The target is a 2Fe-2S iron-sulfur cluster binding domain-containing protein from Paraburkholderia elongata.

Target sequence: MSNINPIENQPHAESVLADVQTVASLVLTTREGLTHRLEARPGLSVMEIIRDAGIDELLALCGGSCSCATCHVYIDPEFEGRLGRMSDDENDLLDAASNRKANSRLSCQLLFRDELEGLKVTIAQD

Starting minibinder sequence: QIRKIILLIIIHIKIIRRAIRKFLKKVKSSHHGVSKKERKKFIRKLRRLIRKFIKNIIEKIRQL

Structure prediction before any mutation:
Amino acid sequence: MSNINPIENQPHAESVLADVQTVASLVLTTREGLTHRLEARPGLSVMEIIRDAGIDELLALCGGSCSCATCHVYIDPEFEGRLGRMSDDENDLLDAASNRKANSRLSCQLLFRDELEGLKVTIAQD
Amino acid sequence: QIRKIILLIIIHIKIIRRAIRKFLKKVKSSHHGVSKKERKKFIRKLRRLIRKFIKNIIEKIRQL
């Protein structure tokens, strides 16, 4: 209600609470099975979110230009209906990947939005 | 830095090989072969992939 409380209006306390409530996240599972909850901002790709978190396991050698499959991930089927449509280029690259599954996507092609809150992502095997 | 470029080249080659292999398998498994339209579509896809791969490699070399 009121944002005029000087003590409660400390950027540290109110800013953190507001950030938690307004900041979306995704859940990443590494190839080793280790899970990470990552801060996810709308407008970033899933690949960028993972790379920005310092998870070098996702190589992303082409930097998101949809010209390699090094950002290959599996998306939990729970989110399948909320993903953007796969382009022909993405589909062709995934077809060339040896570990393609029905829930494969190139993480550079998935722009994060609020409807993807809690997105469960697994780094694909090489 | 050079290791990443070499790895990217290897991956691009694997992608091209698998795309070609998949198309040729479709041709072999079809008793009637593939249509001219499908052949032209595949060639356009292959050209597009190769252009992207070359662009990626050039950009990485420029960053050395």

All structures and effects described here are computed predictions, not experimental measurements.

Is binding better after K4R, in the binder's first helix?

Prediction: Not better; about the same. Neither the starting design nor this variant can be placed reliably on the target, so there are no contacts to compare. The starting design remains the reference, the best so far, on which each trial builds.

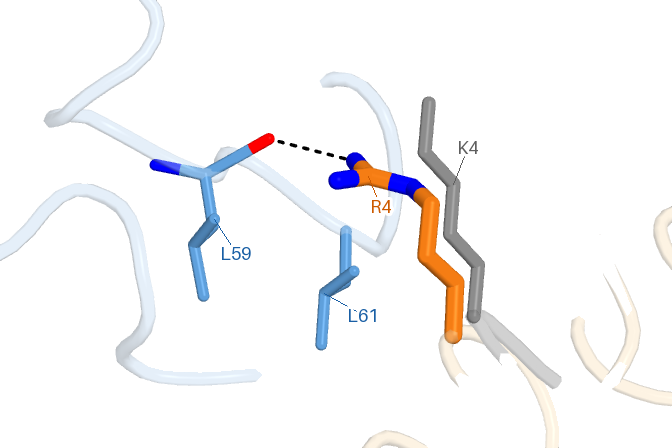
K4R near the target's Leu59 and Leu61, with the old side chain gray, the new one orange and target residues blue. Dashes in these pictures mark polar contacts in a single prediction; the discussion ignores those that don't recur across predictions.

How does a variant with I11K in the first helix and F53W in the second compare with the reference?

Prediction: It probably matches the reference. Adding a charge and enlarging an aromatic side chain leave the binding mode unresolved, and neither substitution is kept.

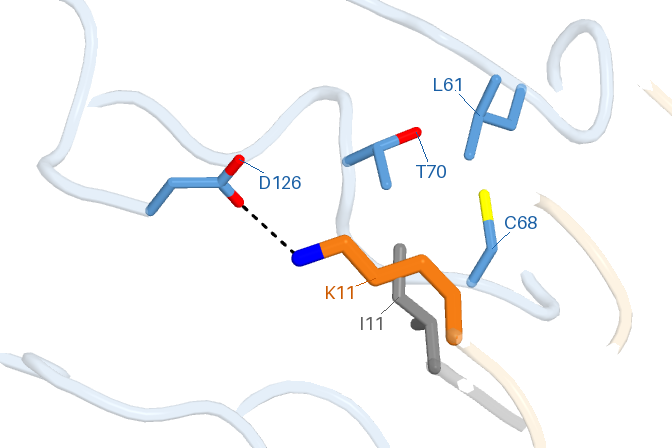
I11K with the target's Leu61, Cys68 and Thr70.

Do I15V and R48N, one in each helix, weaken the interaction?

Prediction: No, it is essentially unaffected. Both side chains shrink, but with the binder's position still uncertain, little can be learned about either site. The reference stays.

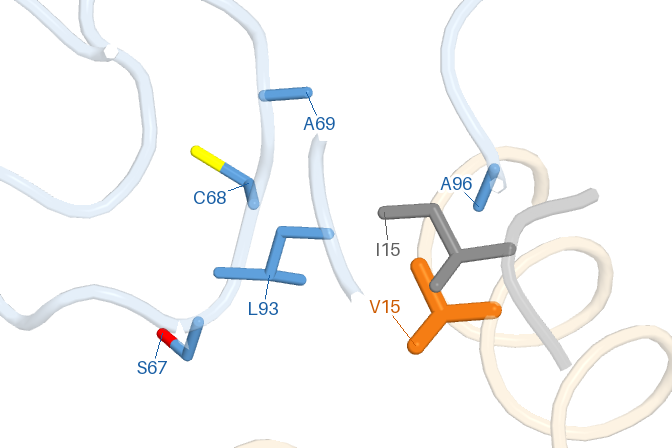
I15V with the target's Cys68, Leu93 and Ala96.

Is it true that a variant with H12Q and K60R binds more poorly than the reference?

Prediction: No, it binds more strongly, and a credible complex emerges. Gln12 in the binder's first helix hydrogen-bonds to the backbone of the target's Ser67, while Arg60 in the second does the same at the target's Leu61. Loops often leave backbone groups free for such polar partners, which may help fix the binder in place. The substitutions cannot be credited separately, and both enter the new reference.

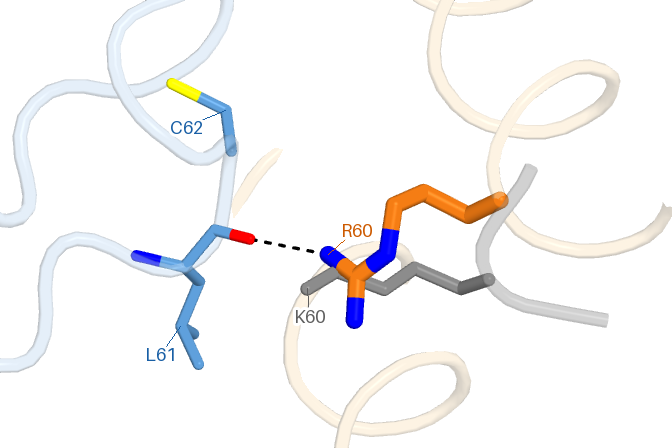
K60R with the target's Leu61 and Cys62.

Is binding better after K4R on this new background?

Prediction: Better, yes. The binder's Lys4 sits close to the target's Arg51, an unfavorable pairing of positive charges. Arg4 shares that drawback, but adds a hydrogen bond to the backbone of the target's Leu59 and rests against Leu61. These gains apparently count only once the binder has a settled position, which would explain the earlier neutral result. K4R is kept.

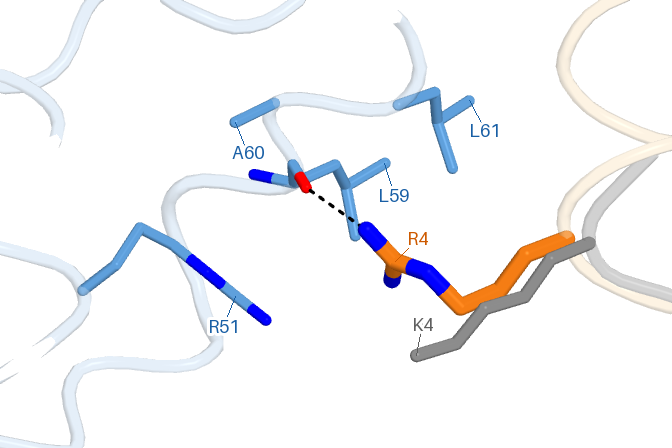
K4R with the target's Arg51, Leu59 and Leu61.

How do I15L and L49G together affect the binder?

Prediction: It probably underperforms the reference by a wide margin. The binder's Ile15 lies against the target's Cys68 and Leu93, and its Leu49 also meets Leu93 from the second helix. The variant has no dependable placement. Glycine removes a hydrophobic side chain and tends to destabilize helices, making it a plausible culprit, though the reshaped residue 15 may contribute. Both are discarded.

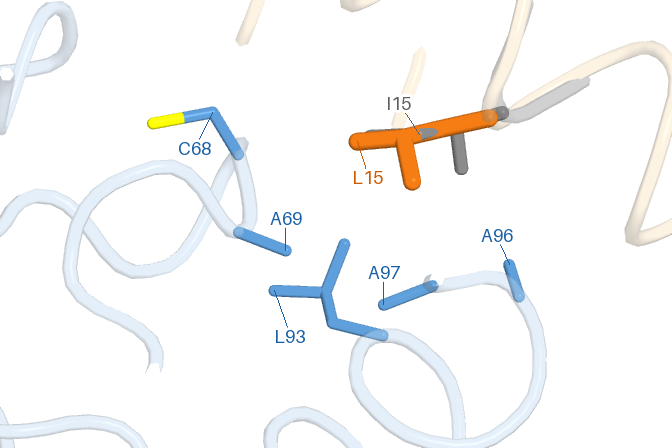
I15L with the target's Cys68, Leu93 and Ala96.

Does N56W, in the second helix, weaken the interaction?

Prediction: Yes, severely. The binder's Asn56 nestles against the target's Cys62 and Ser67, hydrogen-bonding to the Cys62 backbone and to Ser65. With tryptophan, no clear binding mode remains. Its large ring probably cannot fit this polar stretch of loop or reproduce those bonds, so Asn56 stays.

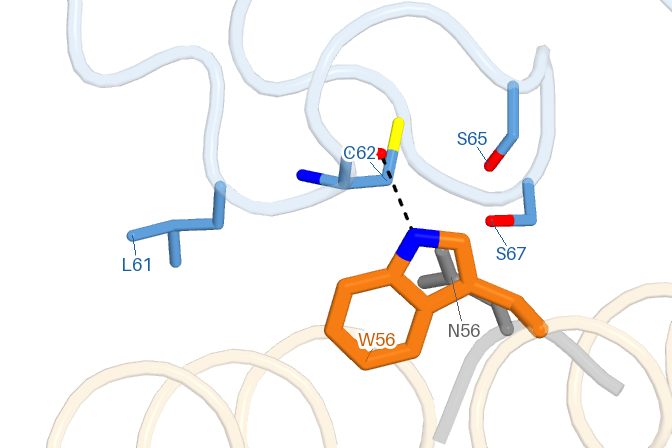
N56W with the target's Cys62, Ser65 and Ser67.

Does a variant with K45R and F53M, both in the second helix, bind more poorly than the reference?

Prediction: No, it binds more strongly. The binder's Lys45 merely lies against the target's Asp92, whereas Arg45 forms a salt bridge with it and contacts Asp88. Met53 retains the phenylalanine's contact with the target's Ser67 but gives up Leu93.

Other binder residues adjust too. Leu8 reaches the target's Cys68, Gln12 adds a bond to the Ser67 side chain, and Lys52 moves its backbone hydrogen bond from Ser65 to Cys66 while losing some packing. Charge pairing with the acidic target helix is an attractive explanation, but this trial does not isolate it. Both substitutions are carried forward.

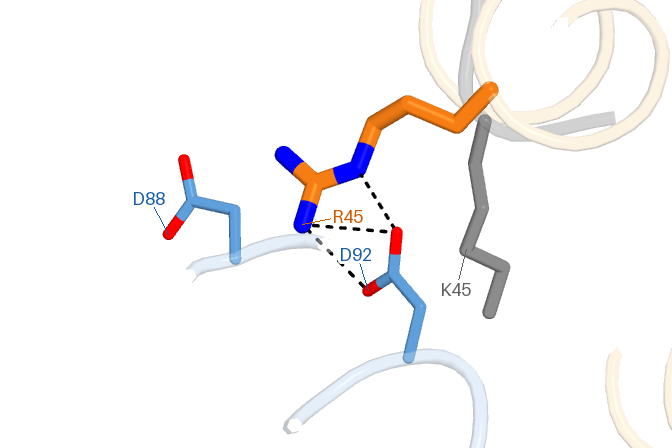
K45R with the target's Asp88 and Asp92.

Is binding better after A19L, R45M and K52L?

Prediction: No, it is worse. In the first helix, Leu19 contacts the target's Asp95 and Ala96, where alanine only grazed Ala96. In the second, Met45 cannot keep the salt bridge to the target's Asp92, and Leu52 gives up both a salt bridge to Asp89 and the hydrogen bond to the Cys66 backbone. Losing positive charges opposite an acidic surface probably outweighs the added packing. None of the three is kept.

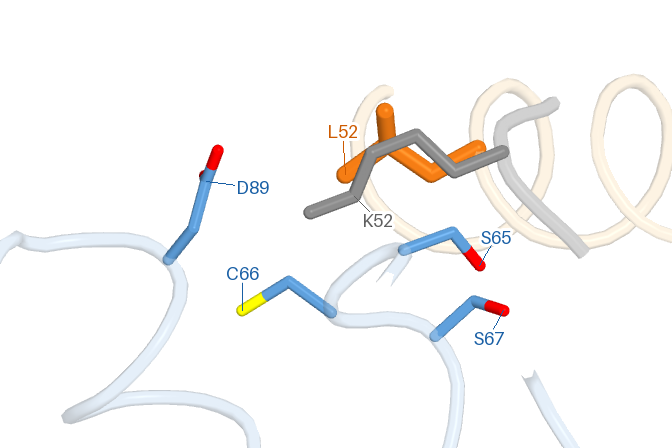
K52L with the target's Cys66, Ser67 and Asp89.

Where does Q12D leave the binder relative to the reference?

Prediction: It probably falls far below it. The binder's Gln12 hydrogen-bonds to both the backbone and side chain of the target's Ser67, while Asp12 only brushes Ser67 and Cys68. Aspartate is shorter and lacks the amide's hydrogen-bond donor, so polarity alone seems insufficient. The binder's Leu8 also loses contact with the target's Cys62 and Cys68, suggesting that Gln12 helps seat its neighbors. Glutamine stays.

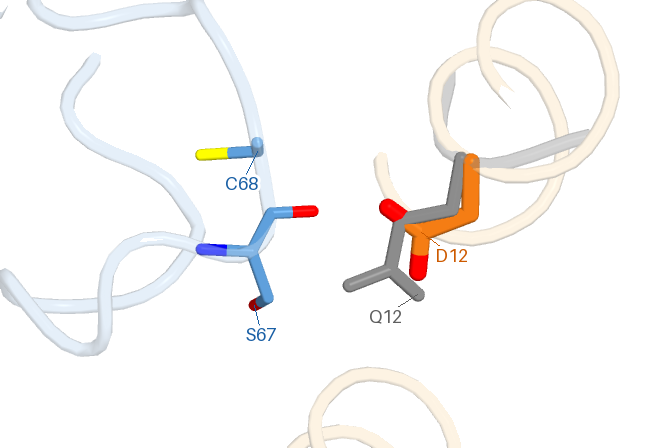
Q12D with the target's Ser67 and Cys68.

Do N56L and R60L weaken the interaction?

Prediction: Yes, greatly, and the binder can no longer be positioned with confidence. Its Asn56 and Arg60, a helical turn apart, hydrogen-bond to the target backbone at Cys62 and Leu61 respectively, and both lean on Cys62. Leucine side chains can make neither bond, which likely explains the loss, although each substitution's share is unknown. The reference is unchanged.

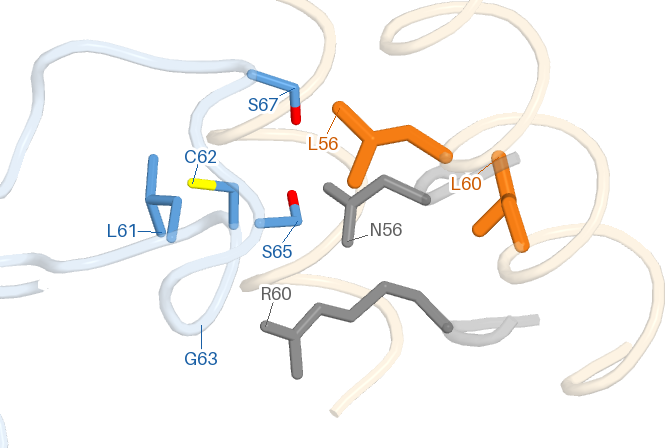
N56L and R60L, overlaid on the earlier design's pose, with the target's Leu61, Cys62 and Ser65.

Is it true that the R60W variant binds more poorly than the reference?

Prediction: Yes, much more poorly. Replacing the binder's Arg60 alone is enough to leave the complex unresolved. Tryptophan can donate a hydrogen bond, but its rigid ring probably cannot reach the backbone of the target's Leu61 as the long, flexible arginine does. Arg60 is retained.

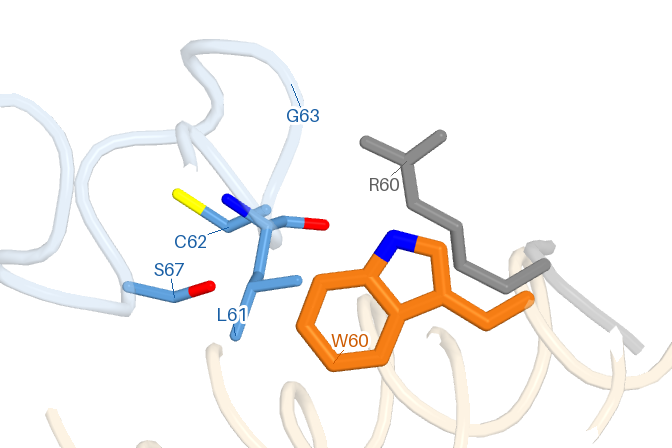
R60W, overlaid on the earlier design's pose, with the target's Leu61 and Cys62.

Is binding better after I15T, A19L and N56T?

Prediction: Better, yes. The binder's Thr56 stays against the target's Cys62 and trades asparagine's backbone bond for hydrogen bonds to Ser65 and Ser67. A small side chain with a hydroxyl seems well suited to these serines. In the first helix, Thr15 contacts the target's Ala96 instead of Cys68 and Leu93, and Leu19 meets Ala96 more fully than alanine does.

A19L also belongs to an earlier losing combination, a reminder that a group's result need not describe each member. Credit cannot be divided here either, and all three join the reference.

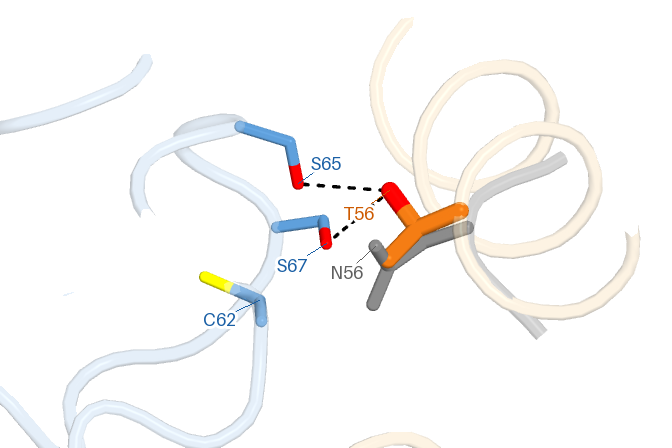
N56T with the target's Cys62, Ser65 and Ser67.

How does a variant with I11G and T56L compare with the reference?

Prediction: It probably underperforms the reference. Glycine removes the contact between the binder's Ile11 and the target's Thr70. Leu56 still touches the target's Cys62 but cannot hydrogen-bond to either serine. The binder's Leu7 and Leu8 also lose contacts, hinting at a looser first helix. Either substitution could be responsible, and both are dropped.

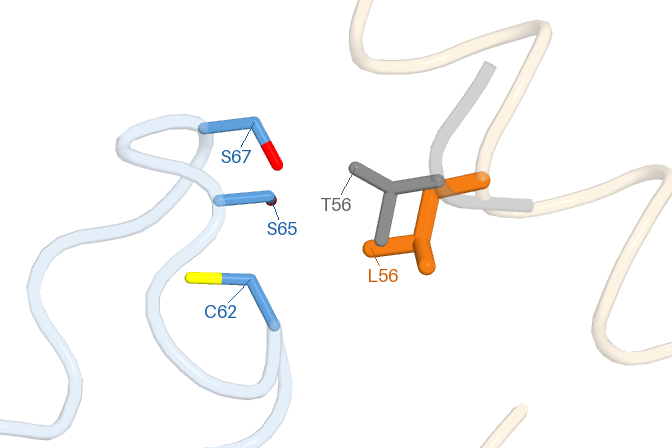
T56L with the target's Cys62, Ser65 and Ser67.

Does R45A weaken the interaction?

Prediction: Yes, it does. In the current reference, the binder's Arg45 forms salt bridges with the target's Asp88 and Asp92, whereas alanine scarcely reaches Asp92. The binder's Thr15 also slips off the target's Ala96. As a lone substitution, this gives more direct evidence that a long, positive side chain suits the site. Arg45 stays.

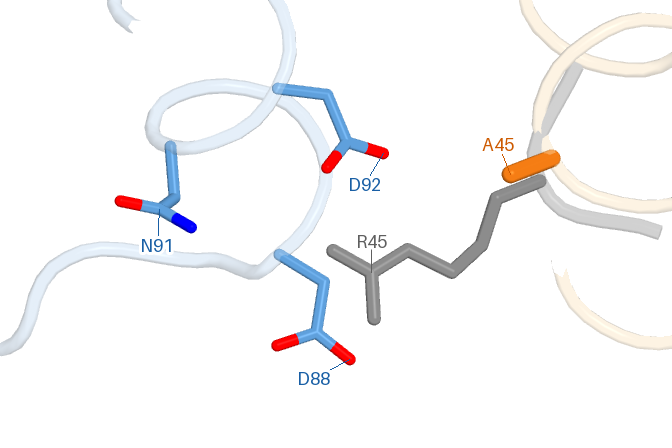
R45A with the target's Asp88 and Asp92.

Does a variant with I11V and K40E bind more poorly than the reference?

Prediction: No, binding is comparable. The binder's Val11 preserves isoleucine's contact with the target's Thr70, so a slightly smaller hydrophobic group appears adequate. Binder position 40, in the second helix, has no lasting contact with the target as lysine or glutamate, which may be why the charge reversal is tolerated. The reference is unchanged.

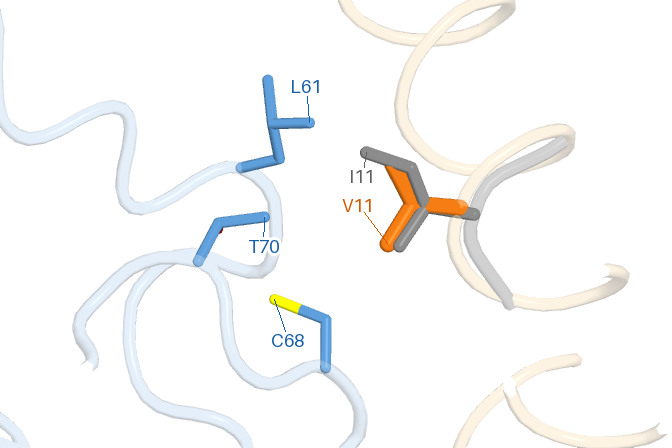
I11V with the target's Leu61, Cys68 and Thr70.

Is binding better after L7A, Q12L and M53L?

Prediction: No, it is far worse. The binder's Ala7 retains only a trace of leucine's contact with the target's Leu61, and Leu12 loses glutamine's hydrogen bonds to Ser67 without finding another steady partner. Leu53 fits more closely against the target's Ser67 and Cys68 than methionine does, but evidently cannot compensate. The earlier Q12D result makes the loss of glutamine a likely contributor. All three are rejected.

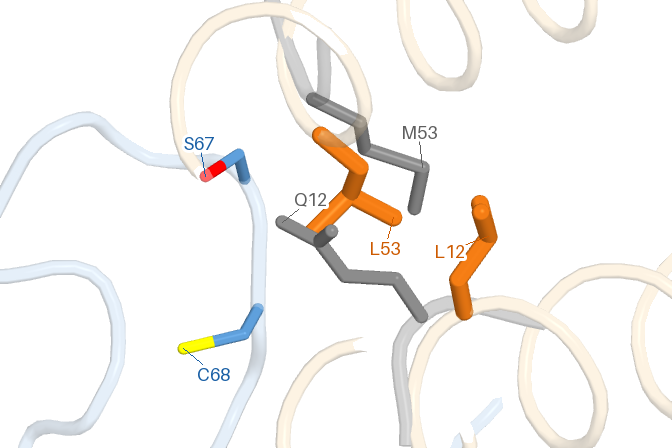
M53L and Q12L with the target's Ser67 and Cys68.

What do I11A, T15V and L49M do to the binder's standing?

Prediction: It probably underperforms the reference. The binder's Ala11 only skims the target's Thr70 and Leu61, and Arg4 loses its packing against Leu61. Yet Val15 adds contact with the target's Leu93, and Met49 keeps Leu93 while reaching Asp89. The contacts do not clearly explain the result, though alanine may be too small at position 11. None is kept.

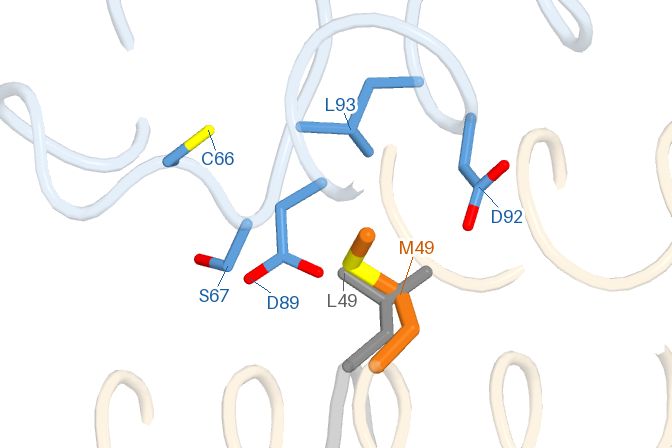
L49M with the target's Asp89, Asp92 and Leu93.

Do R4Q and R45T weaken the interaction?

Prediction: Yes, sharply. The binder's Gln4 escapes the like-charge pairing with the target's Arg51 and still touches Leu61, but loses the hydrogen bond to the Leu59 backbone. Thr45 contacts the target's Asp92 without arginine's salt bridges. Relieving the repulsion apparently cannot offset losing polar anchors on both helices, and both arginines stay.

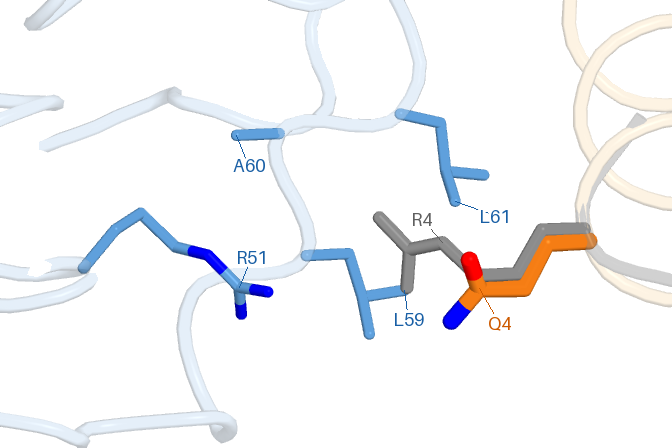
R4Q with the target's Arg51, Leu59 and Leu61.

The best design overall carries K4R, H12Q, I15T, A19L, K45R, F53M, N56T and K60R. It is predicted to bind far better than the starting design, with a confidently modelled interface.

Final sequence: QIRRIILLIIIQIKTIRRLIRKFLKKVKSSHHGVSKKERKKFIRRLRRLIRKMIKTIIERIRQL

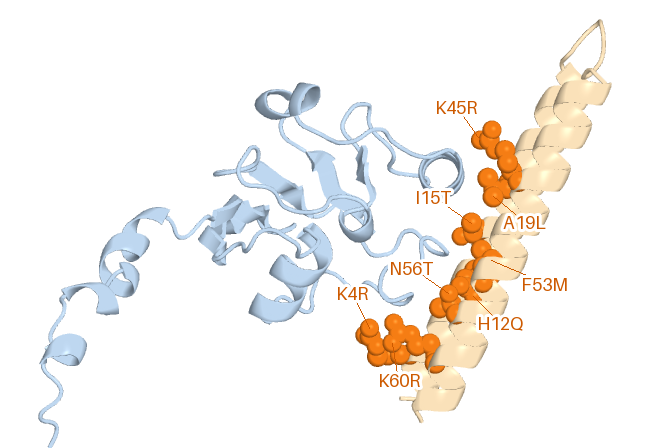
The final complex, with the target pale blue, the binder pale orange and side chains that differ from the start as orange spheres.

Along the target's loop from Leu59 to Cys68, the predictions favor hydrogen-bonding side chains of the right reach. The binder supplies Arg4 for the Leu59 backbone, Arg60 for the Leu61 backbone, Gln12 for Ser67 and a small polar residue, such as Thr56, for Ser65 and Ser67.

Opposite the target's acidic helix, they favor long, positive side chains. The binder's Arg45 pairs with Asp88 and Asp92, while its Arg48 and Lys52 pair with Asp89, and Lys52 also bonds to the Cys66 backbone. The binder's Arg18 and Lys22 reach the target backbone at Ala96 and Asp95, though neither is varied in these trials.

Between these anchors, the favored designs use moderate-sized, mostly hydrophobic side chains: Leu7 and Leu8 against the target's Leu61, isoleucine or valine at position 11 against Thr70, Thr15 and Leu19 against Ala96, and Leu49 against Leu93. The predictions argue against tryptophan or leucine at binder positions 56 and 60, aspartate or leucine at 12, and loss of the positive charge at 45. More tentatively, since the evidence comes from combined substitutions, they discourage removing the charge at 52 or trimming the packing residues to alanine or glycine.